# Fitting an antibody to a DUF5659 domain-containing protein

The site on this DUF5659 domain-containing protein mixes acidic, basic and nonpolar side chains across helices, strands and loops. An antibody covering it must shield the nonpolar groups from water while compensating the charged groups for any water they lose.

Target sequence: MSDHREFYMEREKIDYLLEQGYVIKAVTENLSGAFLEFSYTGSNPEQPEVERLHILHPDSRKYFSTILFQQQKKQEIK

Starting antibody Fv: VH: QVQLVQSGAEVKKPGASVKVSCKAFGYGSDKGKTHWVRQAPGQGLEWVGWIRPSDGETNYAQKFQGRVTMTRDTSISTAYMELSRLRSDDTAVYYCARDHHMLGVMFIWGQGTMVTVSS VL: DIQMTQSPSSVSASVGDRVTIACRASESIESDLNWYQQRPGKAPQLLIYAAILPRSGVPSRFSGSGSGTDFTLTINSLQPEDFATYYCQQNYSDRRTFGGGTKLEIK

This is the structural model for those sequences.
Amino acid sequence: MSDHREFYMEREKIDYLLEQGYVIKAVTENLSGAFLEFSYTGSNPEQPEVERLHILHPDSRKYFSTILFQQQKKQEIK
Amino acid sequence: QVQLVQSGAEVKKPGASVKVSCKAFGYGSDKGKTHWVRQAPGQGLEWVGWIRPSDGETNYAQKFQGRVTMTRDTSISTAYMELSRLRSDDTAVYYCARDHHMLGVMFIWGQGTMVTVSS
Amino acid sequence: DIQMTQSPSSVSASVGDRVTIACRASESIESDLNWYQQRPGKAPQLLIYAAILPRSGVPSRFSGSGSGTDFTLTINSLQPEDFATYYCQQNYSDRRTFGGGTKLEIK
Repeated sequence: MSDHREFYMEREKIDYLLEQGYVIKAVTENLSGAFLEFSYTGSNPEQPEVERLHILHPDSRKYFSTILFQQQKKQEIK
Repeated sequence: QVQLVQSGAEVKKPGASVKVSCKAFGYGSDKGKTHWVRQAPGQGLEWVGWIRPSDGETNYAQKFQGRVTMTRDTSISTAYMELSRLRSDDTAVYYCARDHHMLGVMFIWGQGTMVTVSS
Repeated sequence: DIQMTQSPSSVSASVGDRVTIACRASESIESDLNWYQQRPGKAPQLLIYAAILPRSGVPSRFSGSGSGTDFTLTINSLQPEDFATYYCQQNYSDRRTFGGGTKLEIK
């Protein structure tokens, strides 16, 4: 699998969860990559409360780190 | 996947009101705001306002204060925009768009509703 | 309200060209700047958010830059499908505002 295809697939998964109303709650990084925990912010009881993604690509790490910064900045205002 | 589906085209006379609907489908958060953005023929995008479906809070562009009312019906996942005292320069396509409540970014857009105001 | 000034208002360019579109805010909006692409007869589509983040599915030839008041959308090696109108928009304020748009036409 080409390196840029991995980034595109990982970004697609992140964007999908954001569009569903999840927020990035936590990130754990180790030798196996980055593990993102997403929390559901809606009220639909059938939606999983937590989703997790395993992220490997360096560009994906830049992508979600920027999102996390934006989330934290907006949370301080609101 | 979240989708926004808007009501059909409307033709109105000056002085009338129009109410456009925007129904959300899919497993999305109800904490995001629903924005309304209009576009007159051959013109740019103009933000009208937003409503937050979870509590009904609204914020309107100053140009539309007193003429626009945004409401929602959470039981059918639908937001509404009503514009009153219509005039010919209100002729436009009206879009709804849903933002992410933490990022404030309009990820999902409806298909648009053409509103024509003519005598 | 925060005013968004976009330039140029239109560009005529050829396939393969590099195009740069500027957007200026009347006051600092930090990095709360979004770019939209709108093809004729279609709804706008989010292209770039947080000034620099390309949305999933956006080709790598699109890049955003800037912070504060001055922002740029760059399209490298234009493709036929890139001929559209581009809008910047700030979400720093609860009251969103759009730039006037830049129409990108095929030469």

Residues are numbered sequentially along each chain. All structures here are predicted, and the binding outcomes are computed from them rather than measured. Each mutant is compared with the parent, the best design so far, and only improvements are carried forward.

## Light-chain glutamate 30 to tyrosine

The glutamate 30 to tyrosine mutant should bind the target far less avidly than the parent. In CDR-L1, Glu30 forms a salt bridge with target Lys73, whereas the mutant cannot be placed reliably on the target. Losing the negative charge is the likely cause.

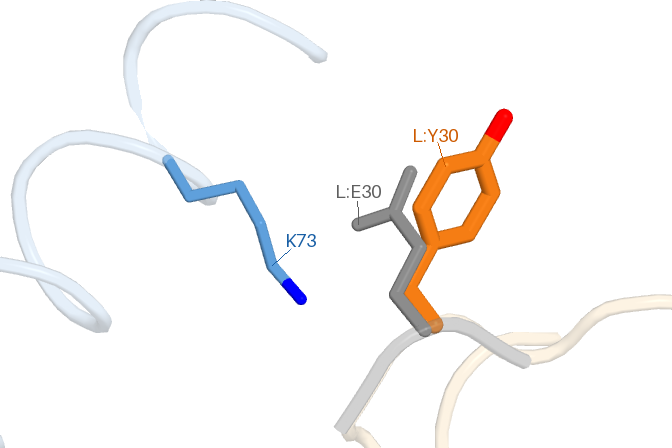
Light-chain glutamate 30 to tyrosine beside target Lys73, with the old side chain gray, the new one orange and the target blue. These views use one predicted model apiece and draw its polar contacts as dashes; a bond that most other predictions lack is treated as absent in the text.

## Light-chain leucine 53 to threonine

Changing leucine 53 to threonine is predicted to render the antibody far less potent at binding. Leu53, in CDR-L2, rests against target Tyr63 and Thr66. No dependable complex emerges with threonine, which is probably too short and polar to cover this patch.

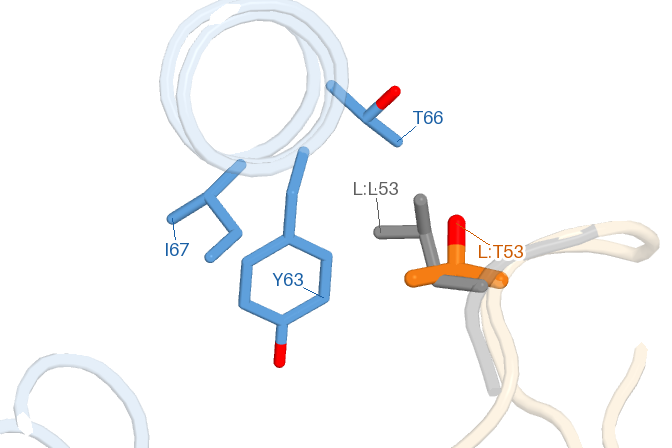
Light-chain leucine 53 to threonine, with target Tyr63, Thr66 and Ile67.

## Light-chain tyrosine 49 to glutamate

What tyrosine 49 to glutamate produces is weaker predicted binding. This framework tyrosine both packs against and hydrogen-bonds to target Tyr63. The mutant's placement is uncertain, but glutamate presumably cannot replace the broad surface of an aromatic ring.

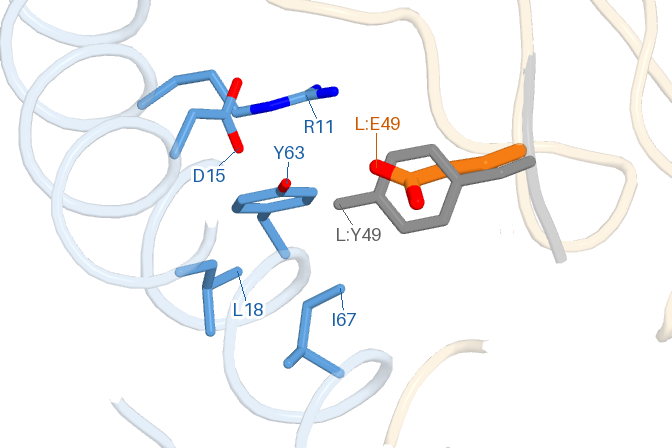
Light-chain tyrosine 49 to glutamate, with target Asp15, Tyr63 and Ile67.

## Heavy-chain histidine 101 to valine

The histidine 101 to valine mutant should bind more avidly than the parent. Either residue at this CDR-H3 position touches target Thr41, but with valine, heavy-chain Phe107 also reaches target Leu18. A compact nonpolar side chain may let the loop settle more closely. This mutant becomes the parent.

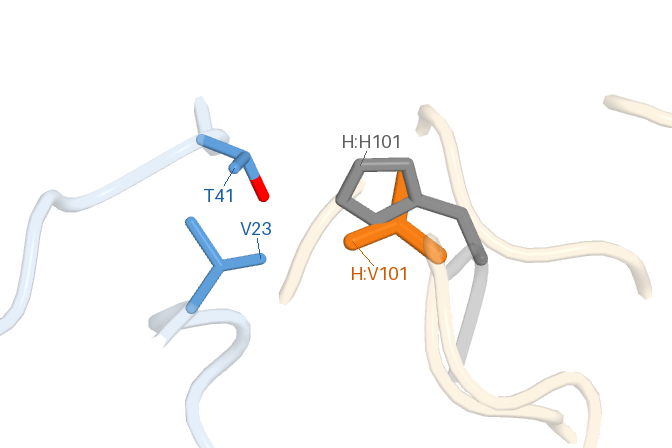
Heavy-chain histidine 101 to valine, with target Val23 and Thr41.

## Light-chain proline 54 to valine

Changing proline 54 to valine should render the antibody more potent at binding. The backbone hydrogen bond to target Arg11 persists, and neighbouring light-chain Ser56 gains a hydrogen bond to target Asp15. Removing the proline ring may free CDR-L2 to align the serine better. The edit is carried forward.

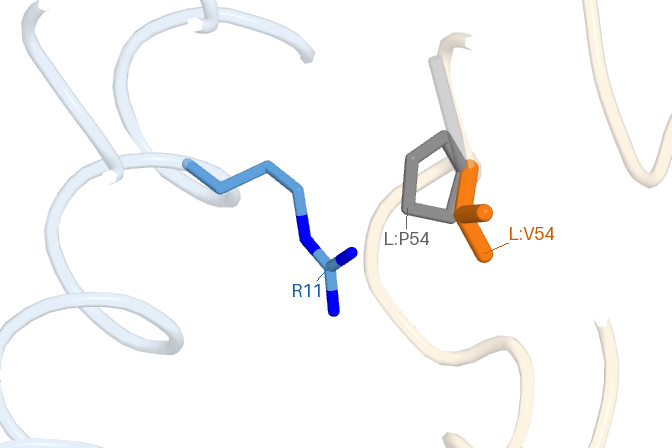
Light-chain proline 54 to valine, with target Arg11.

## Light-chain tyrosine 49 to arginine

The expected result of tyrosine 49 to arginine is much weaker binding. Arginine keeps a hydrogen bond to target Tyr63 and adds a salt bridge with target Asp15. However, the packing against Tyr63 disappears, and heavy-chain Leu103 loses target Leu18. Taken with the glutamate mutant, this suggests that aromatic packing is worth more here than either charge.

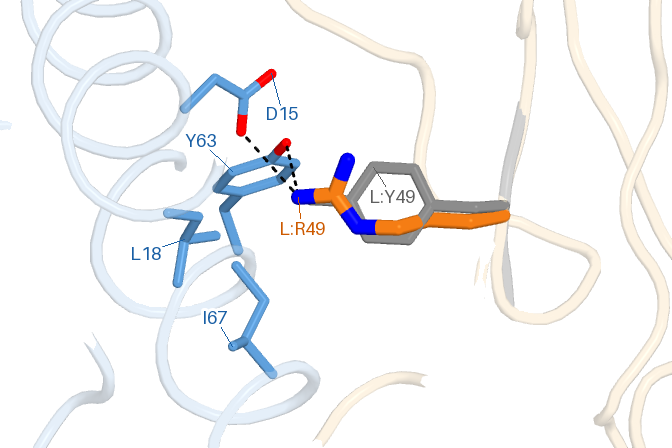
Light-chain tyrosine 49 to arginine, with target Asp15, Leu18 and Tyr63.

## Light-chain glutamate 30 to aspartate and arginine 55 to glutamine

The mutant combining glutamate 30 to aspartate with arginine 55 to glutamine should bind far less avidly than the parent. Glu30 pairs with target Lys73, and Arg55 of CDR-L2 with target Glu19; the mutant has no well-defined bound position. Shortening one side chain and neutralizing the other could disrupt both salt bridges, but their effects cannot be separated.

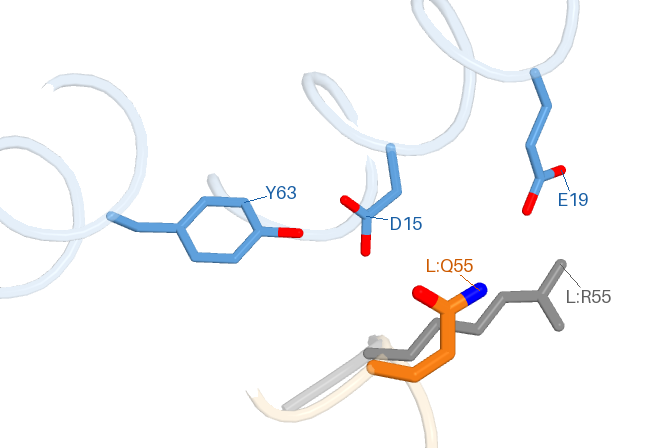
Light-chain arginine 55 to glutamine, with target Asp15, Glu19 and Tyr63.

## Light-chain serine 56 to phenylalanine

Changing serine 56 to phenylalanine is predicted to make the antibody a less potent binder. Ser56, in CDR-L2, lies against target Arg11, Glu12 and Asp15. Phenylalanine keeps these contacts and the backbone hydrogen bond to Asp15, and also reaches target Tyr8. The side-chain hydrogen bond to Asp15 is lost, as is the contact of heavy-chain Val2 with target Gln20. The extra surface apparently does not repay these losses.

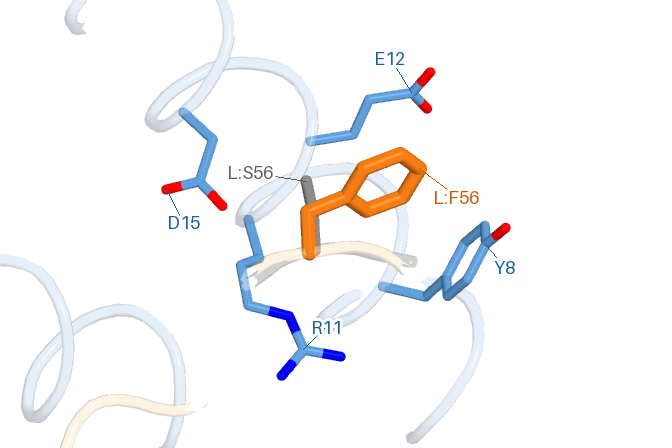
Light-chain serine 56 to phenylalanine, with target Tyr8, Arg11, Glu12 and Asp15.

## Light-chain leucine 53 to tyrosine

What leucine 53 to tyrosine produces is much weaker computed binding. Tyrosine still touches target Tyr63 and Thr66, but the antibody shifts. CDR-H1 loses hydrogen bonds to target Tyr40 and Ser43, and heavy-chain Arg52 and Asp99 approach like charges on target Lys78 and Glu76. A new salt bridge from heavy-chain Lys33 to target Glu76 seems too little compensation.

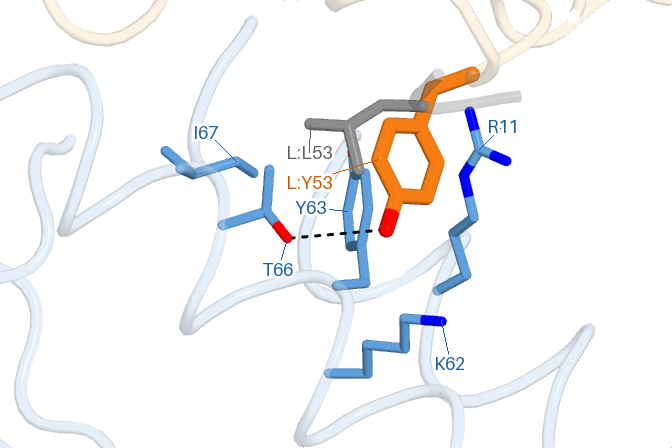
Light-chain leucine 53 to tyrosine, with target Lys62, Tyr63 and Thr66.

## Heavy-chain histidine 100 to leucine and light-chain asparagine 91 to aspartate

The mutant combining histidine 100 to leucine with asparagine 91 to aspartate should bind more avidly than the parent. In CDR-H3, leucine gives up histidine's hydrogen bond to the backbone of target Tyr22, keeps contact with target Leu18 and adds target Glu19. In CDR-L3, a backbone hydrogen bond to target Lys74 gives way to a salt bridge.

Nearby, heavy-chain Val101 reaches target Val23, and the backbone of heavy-chain Leu103 bonds to target Lys74, although heavy-chain Phe107 leaves target Leu18. Nonpolar packing, charge pairing or both may be responsible. The edits enter the parent together.

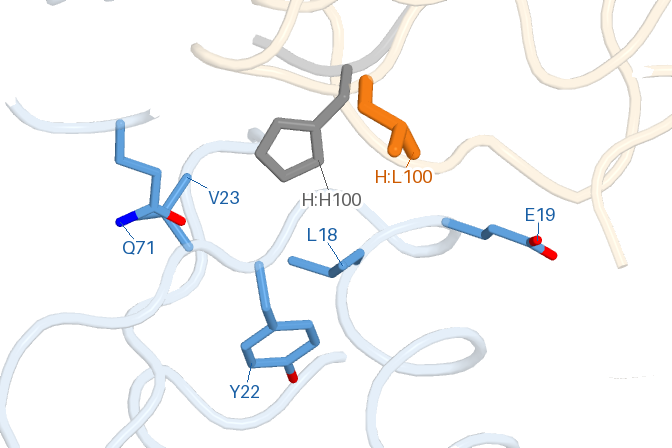
Heavy-chain histidine 100 to leucine, with target Leu18, Glu19 and Tyr22.

## Light-chain serine 56 to leucine

Changing serine 56 to leucine should render the antibody less potent at binding. Leucine touches target Tyr8, Arg11 and Glu12 but loses all contact with target Asp15. As with phenylalanine, the likely lesson is that a small hydrogen-bond donor suits this polar patch better than hydrophobic bulk.

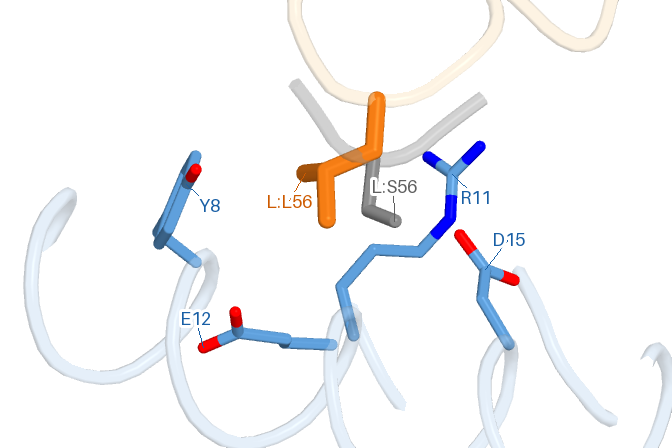
Light-chain serine 56 to leucine, with target Tyr8, Arg11, Glu12 and Asp15.

## Light-chain aspartate 94 to glycine

The predicted result of aspartate 94 to glycine is essentially unaltered binding. Asp94, in CDR-L3, sits near the like charge of target Glu76, while glycine makes no persistent contact. The repulsion may be mild, or its relief offset by a floppier loop. The parent keeps aspartate.

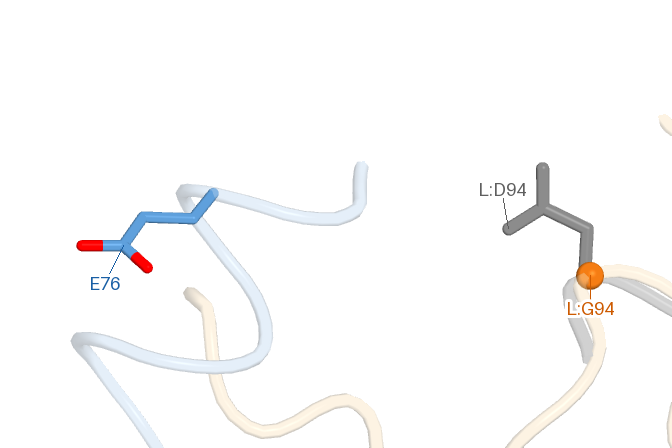
Light-chain aspartate 94 to glycine, with target Glu76.

## Heavy-chain leucine 103 to isoleucine

The leucine 103 to isoleucine mutant should bind about as well as the parent does. Leu103, in CDR-H3, nestles among target Leu18, Ile67, Gln70 and Gln71. Isoleucine retains only Gln71 and the backbone hydrogen bond to target Lys74. The contacts do not explain why this costs so little. Leucine stays.

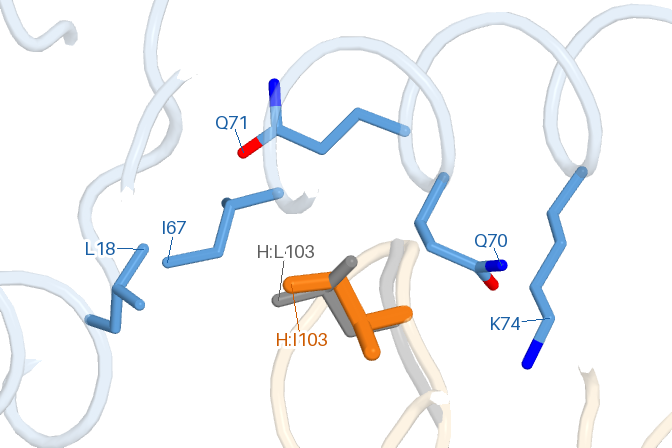
Heavy-chain leucine 103 to isoleucine, with target Leu18, Ile67, Gln70, Gln71 and Lys74.

## Light-chain arginine 55 to aspartate

Changing arginine 55 to aspartate is expected to render the antibody far less potent at binding. Arginine forms a salt bridge with target Glu19, and with aspartate no reliable binding arrangement is found. Reversing the charge probably turns attraction into repulsion on this acidic helix.

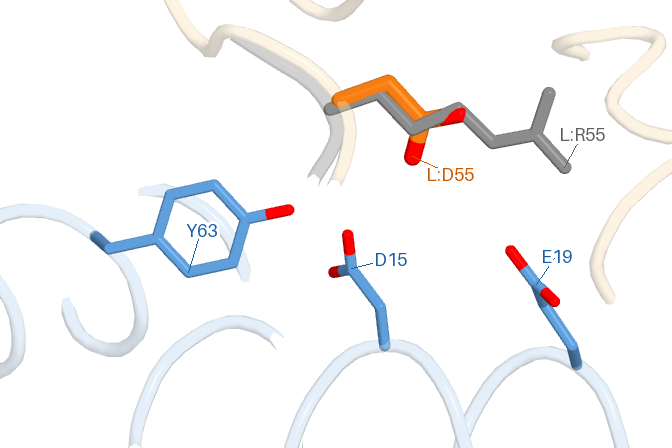
Light-chain arginine 55 to aspartate, overlaid on the parent's pose, with target Asp15, Glu19 and Tyr63.

## Light-chain leucine 53 to tryptophan

What leucine 53 to tryptophan produces is weaker modelled binding. Tryptophan keeps target Tyr63 and Thr66, adds target Phe7 and Lys62, and hydrogen-bonds to Thr66. Elsewhere, heavy-chain Lys31 and light-chain Ala50 and Ser56 lose their packing against target Thr41, Gln70 and Arg11, respectively. Since tryptophan costs less than tyrosine or threonine, shape seems to matter beyond size alone.

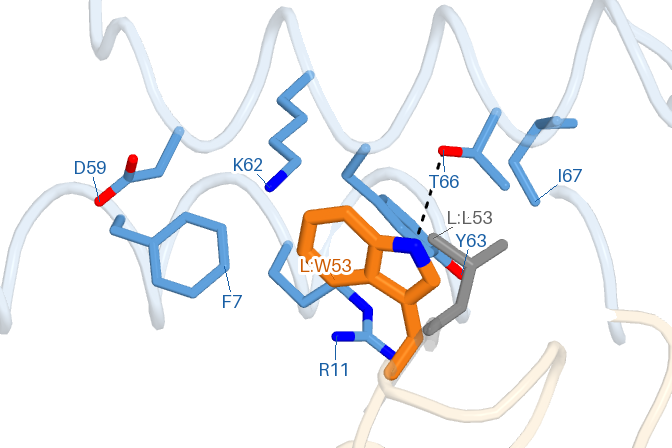
Light-chain leucine 53 to tryptophan, with target Phe7, Lys62, Tyr63 and Thr66.

## Heavy-chain leucine 100 to aspartate and light-chain glutamate 30 to methionine

The mutant combining leucine 100 to aspartate with glutamate 30 to methionine should bind far less avidly than the parent. Leu100 lies against target Leu18 and Glu19, and Glu30 pairs with target Lys73; the mutant's contacts cannot be assigned with confidence. Aspartate would face nonpolar and acidic neighbours, and methionine cannot form a salt bridge, so either edit or both could be responsible.

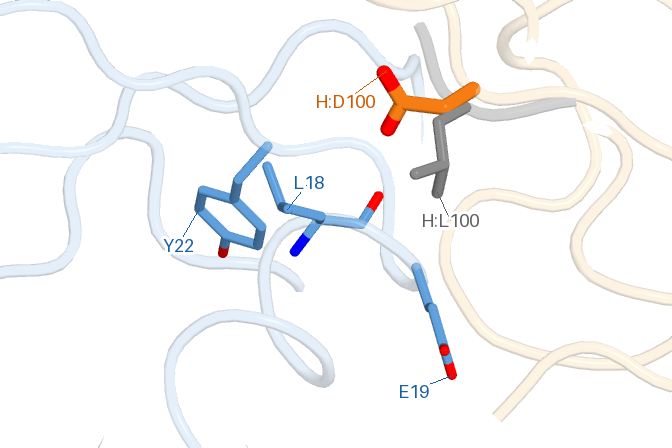
Heavy-chain leucine 100 to aspartate, overlaid on the parent's pose, with target Leu18, Glu19 and Tyr22.

## The final design and the target's preferences

The best design carries heavy-chain histidine 100 to leucine and histidine 101 to valine, with light-chain proline 54 to valine and asparagine 91 to aspartate. It is predicted to bind far more tightly than the starting antibody.

Final sequence: VH: QVQLVQSGAEVKKPGASVKVSCKAFGYGSDKGKTHWVRQAPGQGLEWVGWIRPSDGETNYAQKFQGRVTMTRDTSISTAYMELSRLRSDDTAVYYCARDLVMLGVMFIWGQGTMVTVSS VL: DIQMTQSPSSVSASVGDRVTIACRASESIESDLNWYQQRPGKAPQLLIYAAILVRSGVPSRFSGSGSGTDFTLTINSLQPEDFATYYCQQDYSDRRTFGGGTKLEIK

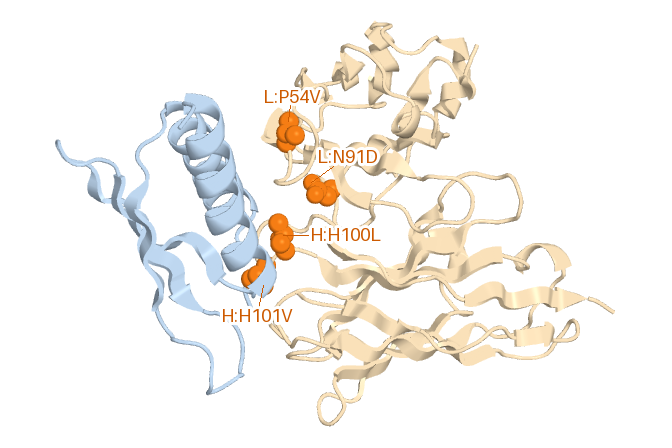
The final complex, with the target pale blue, the antibody pale orange and the side chains that differ from the start as orange spheres.

The predictions favor a nonpolar CDR-H3, with heavy-chain Leu100, Val101, Met102 and Leu103 covering the surface around target Leu18, Val23, Ile67 and Gln71; isoleucine also serves at position 103. In the light chain, they favor aromatic Tyr49 and aliphatic Leu53 against target Tyr63, valine over proline at 54, and the small hydroxyl of Ser56 beside target Asp15.

Around this packing, they favor complementary charges: light-chain Arg55 for target Glu19, light-chain Glu30 for target Lys73 and possibly light-chain Asp91, never tested alone, for target Lys74. They argue against removing or reversing the charges at light-chain positions 30 and 55, placing a charge at 49, putting threonine or a large ring at 53, and adding hydrophobic bulk at 56. A new contact is best judged by what it costs across the whole interface.